# Reading a minibinder's interface with a RidA family protein

A methionine, with its flexible, sulfur-containing side chain, sits on a loop of the target, a RidA family protein from Actinomycetota. It belongs to the loop-rich site approached by the 74-residue minibinder studied here. None of these binders has been made or assayed; all structures and binding outcomes are computed predictions.

Target sequence: MIDSMATRQAVGSLPLGGTEPLISTAVRWGDLVFLSGRAPIDVATMTVVSDDFEEQARDVLRTIGETLTEAGSGFEHVLRVVCYLRRAEDFAAWNRLWAETFPAPRPARTTVCAEFVLPGMLIEVEVTAGVPS

Starting binder: MSDLTADEQIARLMERFREYRREAGIPDDAGNDPDNERDRAFASIFAEIYAGPGVDPVELYDALVASGRSSLPI

The two are predicted to dock like this:
């Protein structure tokens, strides 16, 4: 409690001791947690989980949910979502998944199109959430 | 004590990705061309962002696969 209110705390871990990763999976400050953008990449193959938009988006949302739970949060505590889409045509499918995933009142949102640094990505999602006491 | 260049470390890691696929019976993925800059991005990001100083990126990759972790932040 005391230290978490005064300093940044990394959330999430990687196997192997002694590493200092360049980025954190999420960072908690007080009652807020800021998640890194999530990409639909299968670590074992180092490729996208699927060529299908909905499968990529569900994978991203699943891993976001896992990180939120690890931080003591949940989708109902999400405050802001930034979504990057490779193709504008996927916007309707994103809105459907959005409505299924975030309960009302729903988070503040930005949705834009972008190119991604990794091949085959159709979506990347960044989340900021509150952490209830 | 020989040091590997960044390009040599990336090539080692990409070969390990291909080895894993073969061991698992997963078809080759044309998206892992070591001469293609975008394809190298997976290995470069992995080695640079997650392994960091003092960690062999191939060892980290093997540990992540063994642990069953499905994705990483980017």
């Amino acid at each position: 409690m005391i230290d978490s209110m005064a300093t940044r705390q990394a959330v999430g871990s990687l196997p192997l001791g002694g590493t200092e990763p360049l980025i954190s999976t999420a960072v908690r400050w007080g009652d807020l947690v800021f998640l890194s953008g999530r990409a639909p990449i299968d670590v074992a193959t180092m490729t996208v989980v699927s060529d299908d938009f909905e499968e990529q988006a569900r994978d991203v949302l699943r891993t976001i949910g896992e990180t939120l739970t690890e931080a003591g949060s949940g989708f109902e505590h999400v405050l802001r979502v930034v979504c990057y889409l490779r193709r504008a045509e996927d916007f309707a499918a994103w809105n459907r998944l959005w409505a299924e995933t975030f309960p009302a009142p729903r988070p503040a949102r930005t949705t834009v199109c972008a190119e991604f640094v990794l091949p085959g990505m159709l979506i990347e999602v960044e989340v900021t959430a509150g952490v209830p006491s | 004590m020989s040091d590997l260049t960044a390009d040599e470390q990336i090539a080692r890691l990409m070969e390990r990705f291909r080895e894993y696929r073969r061991e698992a019976g997963i078809p080759d993925d044309a998206g892992n061309d070591p001469d293609n800059e975008r394809d190298r991005a997976f290995a470069s990001i992995f080695a640079e962002i997650y392994a960091g100083p003092g960690v062999d990126p191939v060892e980290l990759y093997d540990a992540l696969v063994a642990s069953g972790r499905s994705s990483l932040p980017i």

That methionine is the target's Met46, and in the starting model the binder's Phe17, Phe42 and Phe46 gather around it. The binder's three helices and closing loop also reach the target's loops around Leu14, Ile23 and Leu118. Each step mutates the best binder so far, called the parent, and is compared with it.

## Step 1: Asp39Glu and Glu59Lys

Do Asp39Glu and Glu59Lys compromise predicted binding?

Result: No, predicted binding is about the same. Position 39, in the binder's second helix, has no lasting target contact with either acid. In the third helix, Lys59 leans on the target's Leu16, which Glu59 only grazes, while the binder's Ala63 loses that leucine. The charge reversal brings no evident gain, and the parent stays.

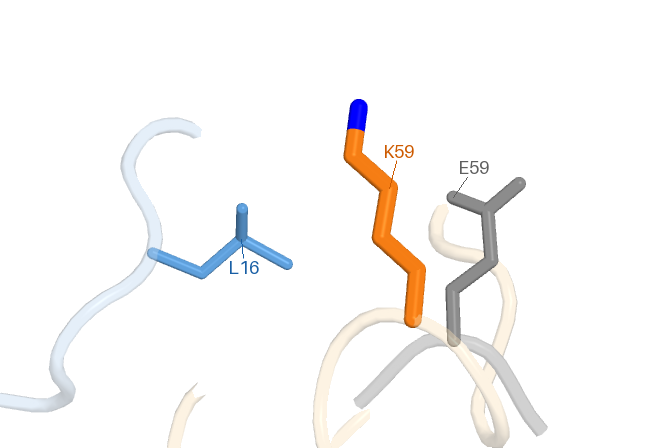
Glu59Lys beside the target's Leu16, with the old side chain gray, the new one orange and target residues blue. Here and below, any dashes link polar atoms that lie close in one sampled model; the text counts only contacts that most of the models share.

## Step 2: Arg21Ser and Leu60Val

Where does the variant with Arg21Ser and Leu60Val land relative to the parent?

Result: On par in predicted binding. Arg21, in the first helix, hydrogen-bonds to the backbone of the target's Thr45. Serine hardly reaches it, but the binder's Asn32 takes up a bond to that backbone, which may compensate. The shorter Val60 keeps the target's Leu16 and lets go of Pro15. The parent is retained.

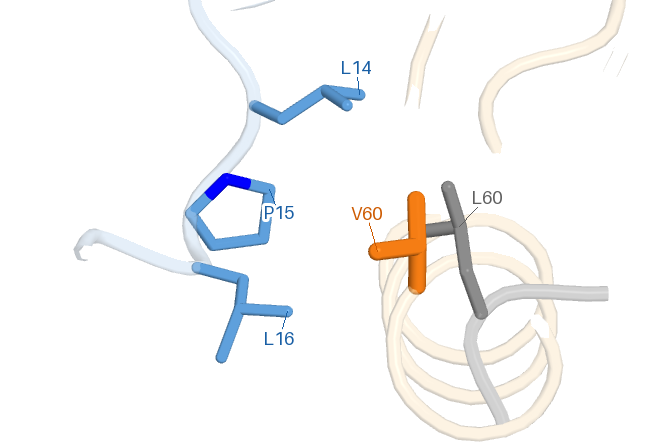
Leu60Val with the target's Leu14, Pro15 and Leu16.

## Step 3: Tyr50Leu

True or false: Tyr50Leu weakens predicted binding.

Result: False; predicted binding barely shifts. Tyr50, in the second helix, rests against the target's Leu14, whereas leucine only brushes Pro21 and Ile23. The binder's Leu72 gains contact with the target's Met46, perhaps offsetting the loss. The mutation is not kept.

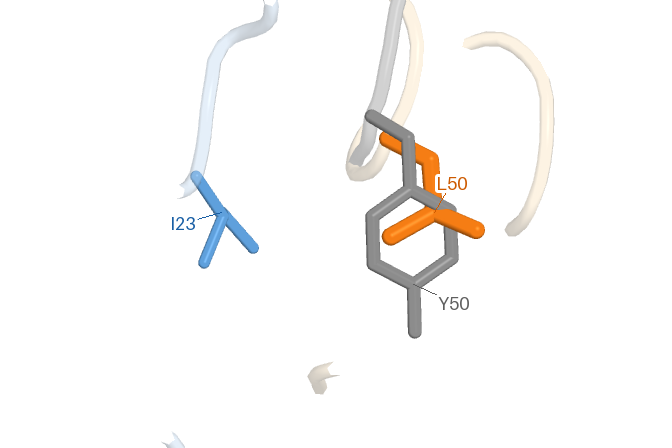
Tyr50Leu near the target's Ile23, with the old binder overlaid on the new pose.

## Step 4: Arg38Lys

How does Arg38Lys evaluate: better binder, worse binder, or equivalent?

Result: Equivalent, by prediction. Both side chains lie against the target's Pro119 from the second helix. Each has a long hydrocarbon stem and a positive tip, so this contact seems not to need arginine in particular. The parent stands.

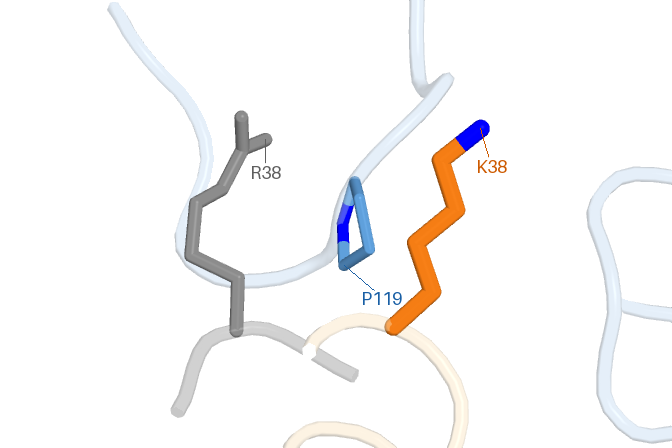
Arg38Lys beside the target's Pro119, with the old binder overlaid on the new pose.

## Step 5: Pro73Ser and Ile74Leu

Do Pro73Ser and Ile74Leu improve the modelled fit to the target?

Result: Yes, predicted binding improves. At the binder's tail, Ser73 trades proline's nonpolar contacts with the target's Ile23 and Thr25 for a hydrogen bond to the target's Arg38. Leu74 keeps isoleucine's contacts with the target's Ala39 and Leu118 and also reaches Met121. Either the polar partner or the fuller hydrophobic fit could be responsible. Both mutations enter the new parent.

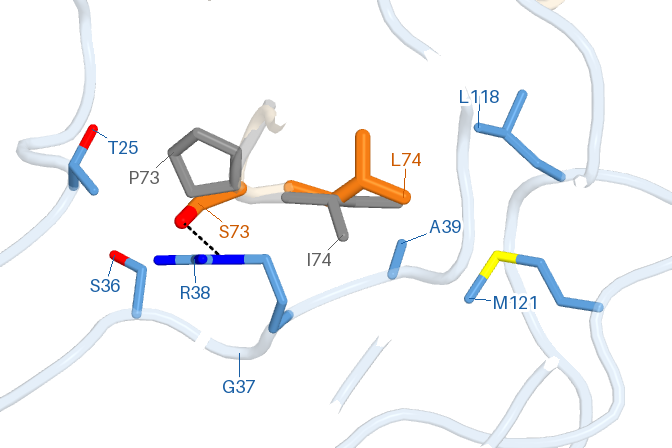
Pro73Ser and Ile74Leu among the target's Thr25, Arg38, Ala39, Leu118 and Met121.

## Step 6: Arg21Leu

Does Arg21Leu compromise predicted binding?

Result: Yes, it is predicted to bind less well, and the model cannot place it reliably. Leucine's side chain cannot supply arginine's hydrogen bond to the target's Thr45 backbone. Since serine is tolerated in step 2, the trouble may be a greasy group beside a polar backbone, with nothing replacing the bond. Arg21 stays.

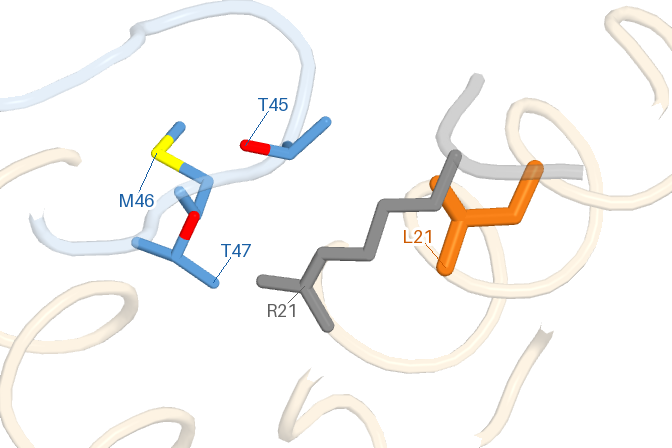
Arg21Leu with the target's Thr45, Met46 and Thr47.

## Step 7: Arg21Ile, Ala63Val, Ser67Ala and Leu74Pro

Where do Arg21Ile, Ala63Val, Ser67Ala and Leu74Pro together leave the binder relative to the parent?

Result: Far below it in predicted binding, with no dependable pose. Ile21 cannot make arginine's bond to the target's Thr45. Positions 63 and 67, in the third helix, both adjoin the target's Pro15 in the parent. Proline stiffens the tail and removes the leucine that meets the target's Ala39, Leu118 and Met121. No single mutation can be blamed, and all are dropped.

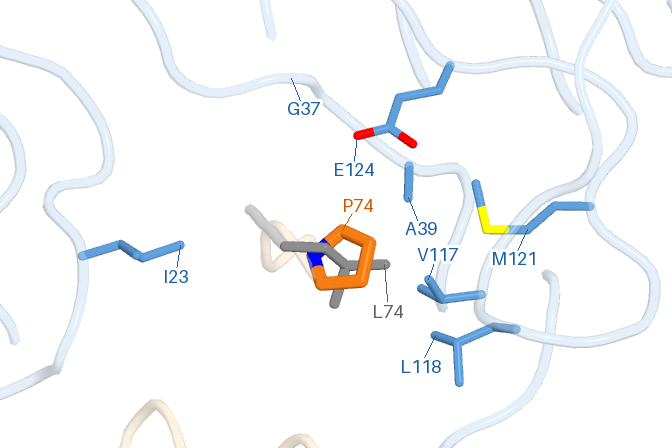
Leu74Pro among target residues including Gly37, Ala39, Leu118 and Met121.

## Step 8: Tyr50Leu

True or false: on the current parent, Tyr50Leu weakens predicted binding.

Result: True, predicted binding is weaker and the pose uncertain. The tyrosine that meets the target's Leu14 is removed, just as in step 3, where the swap is neutral. The two parents differ only at positions 73 and 74, so tolerance may depend on the tail, though the contacts do not show how. Tyr50 remains.

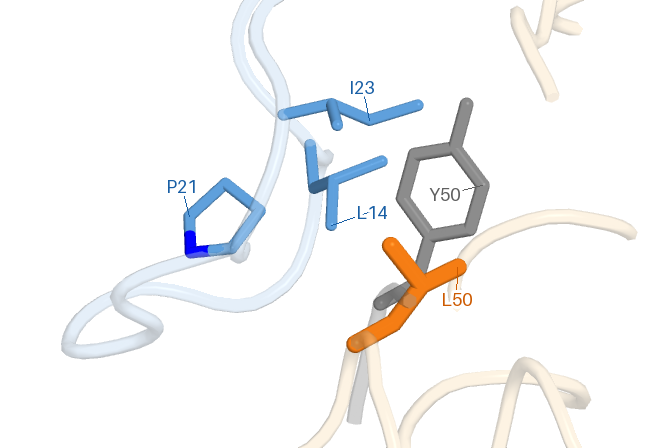
Tyr50Leu with the target's Leu14, Pro21 and Ile23.

## Step 9: Phe17Gln and Leu64Trp

Do Phe17Gln and Leu64Trp make a better, worse or equivalent binder?

Result: A much worse one by prediction, without a settled placement. Glutamine puts a polar amide where the first helix's Phe17 covers the target's Met46. Tryptophan adds considerable bulk where the third helix's Leu64 meets the target's Pro15. Lost hydrophobic cover or crowding could each explain this, and neither mutation is kept.

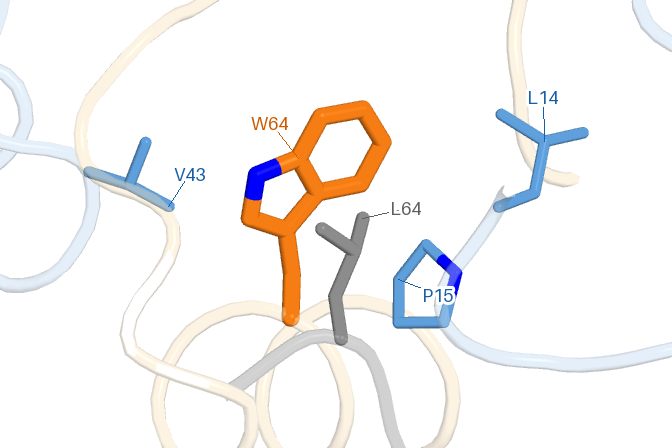
Leu64Trp with the target's Leu14, Pro15 and Val43.

## Step 10: Arg21Glu and Phe46Tyr

Do Arg21Glu and Phe46Tyr improve modelled complementarity with the target?

Result: No, predicted binding worsens sharply, and no trustworthy complex emerges. Glutamate cannot donate a hydrogen bond to the target's Thr45 backbone as arginine does. Tyrosine adds a hydroxyl to the second-helix ring that touches the target's Met46, and burying an unpaired hydroxyl is usually costly. The two effects cannot be separated, and the parent stays.

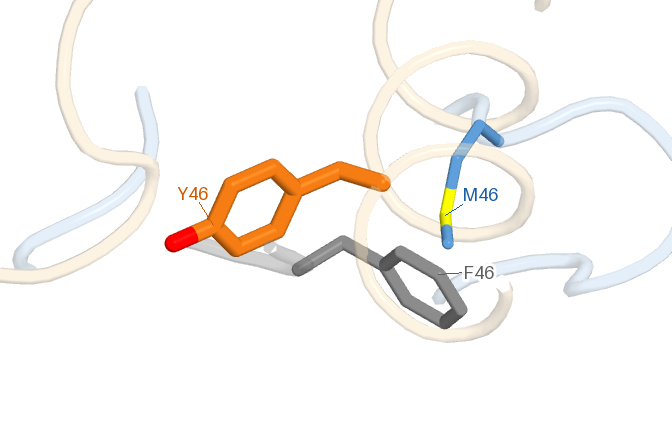
Phe46Tyr beside the target's Met46, with the variant overlaid on the parent's pose.

## Step 11: Tyr50Gln

Does Tyr50Gln compromise predicted binding?

Result: Yes, the predicted loss is large and the binder's placement unclear. A polar amide replaces the ring lying against the target's Leu14. On this parent leucine costs less than glutamine, which suggests that the position favors a nonpolar surface, preferably a broad one. Tyrosine is retained.

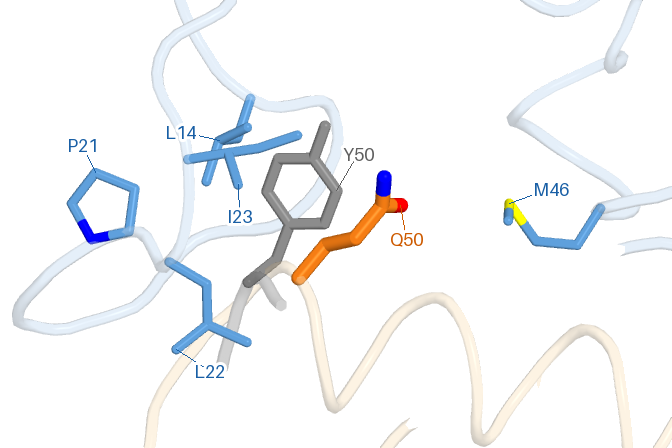
Tyr50Gln among the target's Leu14, Pro21, Leu22, Ile23 and Met46.

## Step 12: Arg69Met

Where does Arg69Met land relative to the parent?

Result: Far below it in predicted binding, with no reliable pose. Arg69, in the binder's closing loop, touches the target's Gly12 and forms a salt bridge with its Glu70. Methionine offers length without charge, so the lost ion pair is a likely cause. Arg69 stays.

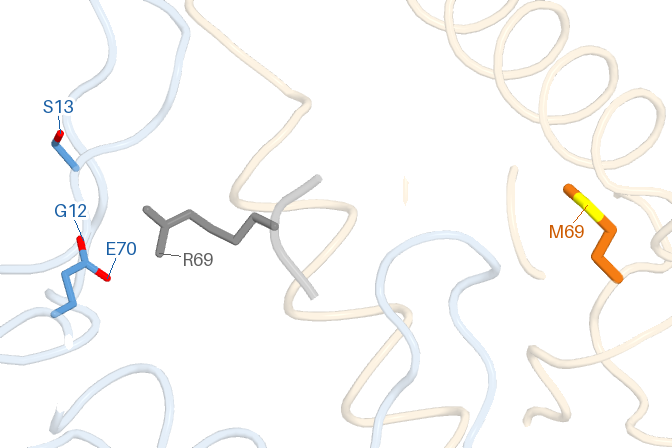
Arg69Met with the target's Gly12, Ser13 and Glu70, the variant overlaid on the parent's pose.

## Step 13: Tyr20Arg and Ile45Val

True or false: Tyr20Arg and Ile45Val weaken predicted binding.

Result: False, the variant is predicted to bind more strongly. Tyr20, in the first helix, lies on the target's Ala44, while arginine only skims Ala44 and Thr45. Val45, in the second helix, keeps isoleucine's contact with the target's Leu118. The binder's Tyr61 gains the target's Val43, and its Phe42 loses Thr47. These shifts do not clearly explain the gain. Both mutations carry forward.

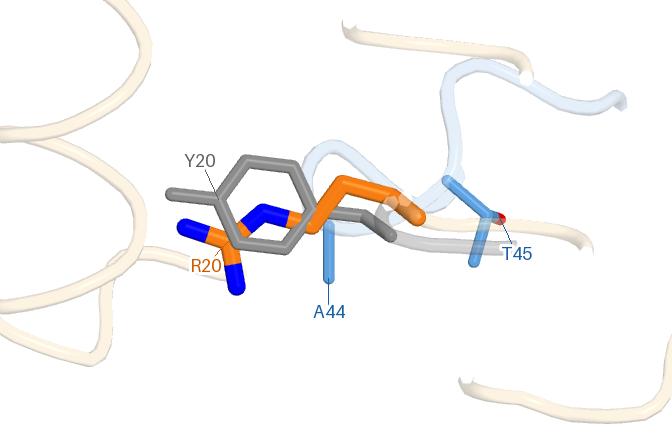
Tyr20Arg with the target's Ala44 and Thr45.

## Step 14: Phe42Ala and Leu72Ile

How do Phe42Ala and Leu72Ile evaluate: better, worse or equivalent?

Result: A worse binder, by prediction. From the second helix, Phe42 spans the target's Ile41, Met46, Leu118 and Pro119; alanine keeps only Met46. In the tail, Ile72 keeps the target's Val43 but loses leucine's contacts with Ile41 and Met46 and its backbone hydrogen bond to Ala39. The bond between the binder's Leu74 and the target's Gly37 also disappears. The pair seems to hollow out the interface and loosen the tail, and is discarded.

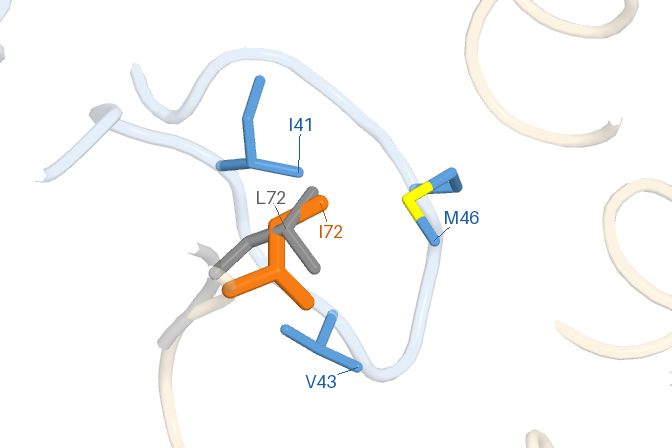
Leu72Ile with the target's Ile41, Val43 and Met46.

## Step 15: Glu48Asn, Ala63Met, Val65Leu and Ser70Phe

Do Glu48Asn, Ala63Met, Val65Leu and Ser70Phe improve the modelled fit?

Result: Yes, predicted binding improves. In the closing loop, Phe70 gives up serine's backbone hydrogen bond to the target's Val43 and lies against Leu14 and Val43. Leu65, in the third helix, adds the target's Val43 to valine's contact with Ala44. Asn48, like glutamate, hardly meets the target's Leu22, and Met63 only grazes Pro15 and Leu16, where alanine touches Pro15. Broader hydrophobic cover is a plausible reason, though no mutation is isolated. All four join the parent.

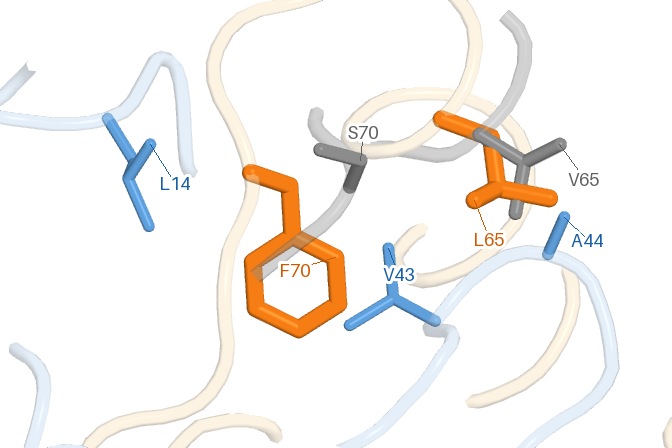
Ser70Phe and Val65Leu with the target's Leu14, Val43 and Ala44, the old binder overlaid on the new pose.

## Step 16: Arg20Val and Asn48Met

Do Arg20Val and Asn48Met compromise predicted binding?

Result: Yes, severely, and the predicted pose is doubtful. In this parent, Arg20 hydrogen-bonds to the backbone of the target's Ala44. Short, branched valine can offer neither that bond nor the earlier tyrosine's broad face. Asn48 is only marginally near the target's Leu22, which points toward position 20 without clearing Met48. Neither is kept.

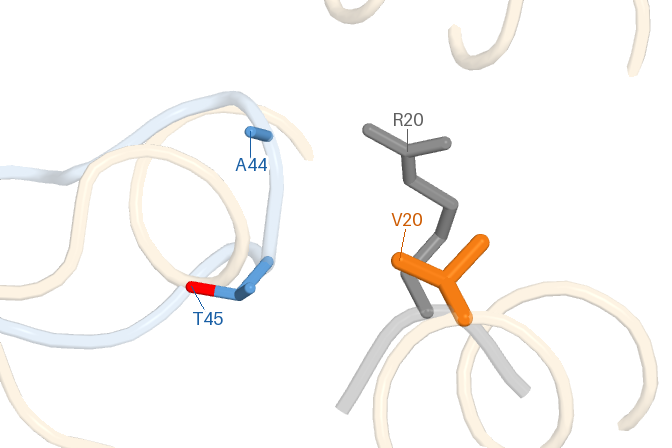
Arg20Val with the target's Ala44 and Thr45, the variant overlaid on the parent's pose.

## Step 17: Tyr61Arg and Arg69Met

Where does the variant with Tyr61Arg and Arg69Met land relative to the parent?

Result: Far below it in predicted binding, with no credible placement. Tyr61, in the third helix, hydrogen-bonds to the target's backbone at Val43 and Ala44 while touching Val43 and Met46. Met69 cannot reproduce arginine's bond to the target's Ser13 backbone or its salt bridge with Glu70. Arg69Met is already damaging alone in step 12, so the cost of Tyr61Arg is unknown. The parent stands.

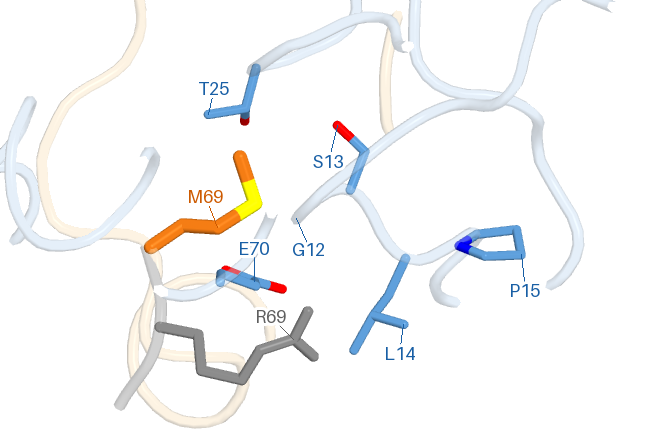
Arg69Met among target residues including Gly12, Ser13, Leu14 and Glu70.

## Step 18: Ala51Leu

True or false: Ala51Leu weakens predicted binding.

Result: False, predicted binding strengthens. Position 51, in the loop after the second helix, has no persistent target contact as either residue, and the binder's Ser67 loses the target's Pro15. The contacts do not explain the improvement; leucine may steady the binder's own fold. It is carried forward.

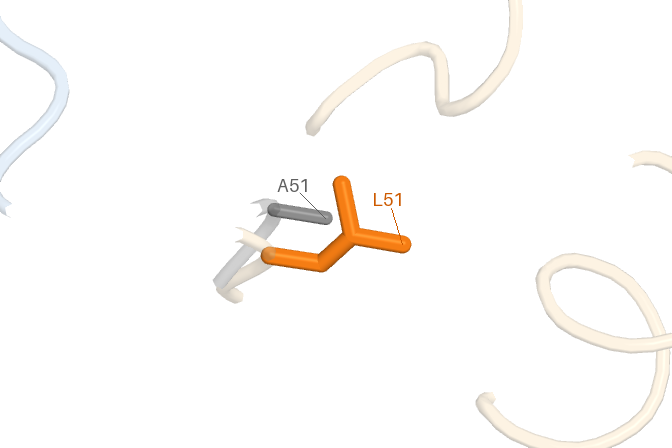
Ala51Leu, with no target residue near enough to be drawn.

## Step 19: Leu65Trp and Leu72His

Do Leu65Trp and Leu72His give a better, worse or equivalent binder?

Result: A far worse one, by prediction. Trp65 keeps leucine's contacts with the target's Val43 and Ala44. His72 preserves the backbone bond to the target's Ala39 and the contact with Ile41, and adds Val43 and Met46. The contacts alone do not account for the drop, though tryptophan's bulk or a polar histidine among nonpolar neighbors might. Both are dropped.

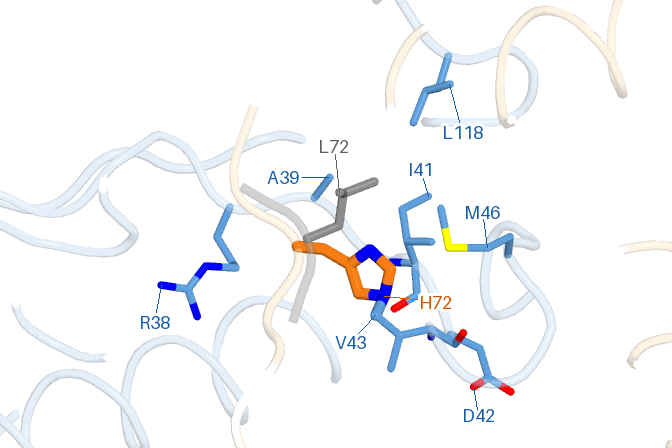
Leu72His among target residues including Ala39, Ile41, Val43 and Met46.

## What this target wants from a binder

The best design comes from step 18. It carries Tyr20Arg, Ile45Val, Glu48Asn, Ala51Leu, Ala63Met, Val65Leu, Ser70Phe, Pro73Ser and Ile74Leu, and is predicted to bind far better than the start, with a confidently modelled interface.

Final binder: MSDLTADEQIARLMERFRERRREAGIPDDAGNDPDNERDRAFASVFANIYLGPGVDPVELYDMLLASGRFSLSL

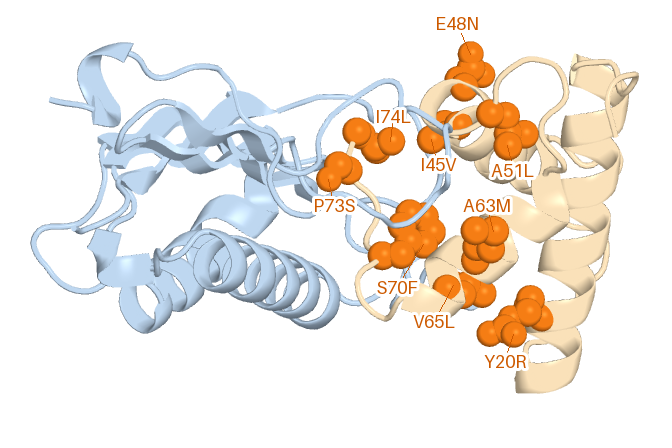
The whole final complex, with the target pale blue, the binder pale orange and side chains that differ from the start as orange spheres.

The predictions favor aromatic cover for the target's Met46, supplied by the binder's Phe17, Phe42, Phe46 and Tyr61. They favor nonpolar partners on the neighboring surfaces too: the binder's Leu65 and Phe70 for the target's Val43, Leu64 for its Leu14 and Leu16, and Tyr50 for its Pro21.

Polar anchors surround this core. The binder's Arg20, Arg21 and Tyr61 hydrogen-bond to the target's backbone from Val43 to Met46, and its Arg69 pairs with the target's Glu70. In the tail, the favored arrangement has Ser73 bonding to the target's Arg38, while Leu72 and Leu74 bond through their backbones to the target's Ala39 and Gly37 and lay their side chains against Ile41 and Met121.

The predictions most clearly disfavor methionine at binder position 69, leucine at 21, and glutamine or, with the final tail, leucine at 50. On weaker evidence from combined mutations, they also disfavor altering the phenylalanines around the target's Met46, replacing the tail's leucines, or putting tryptophan at binder position 64 or 65.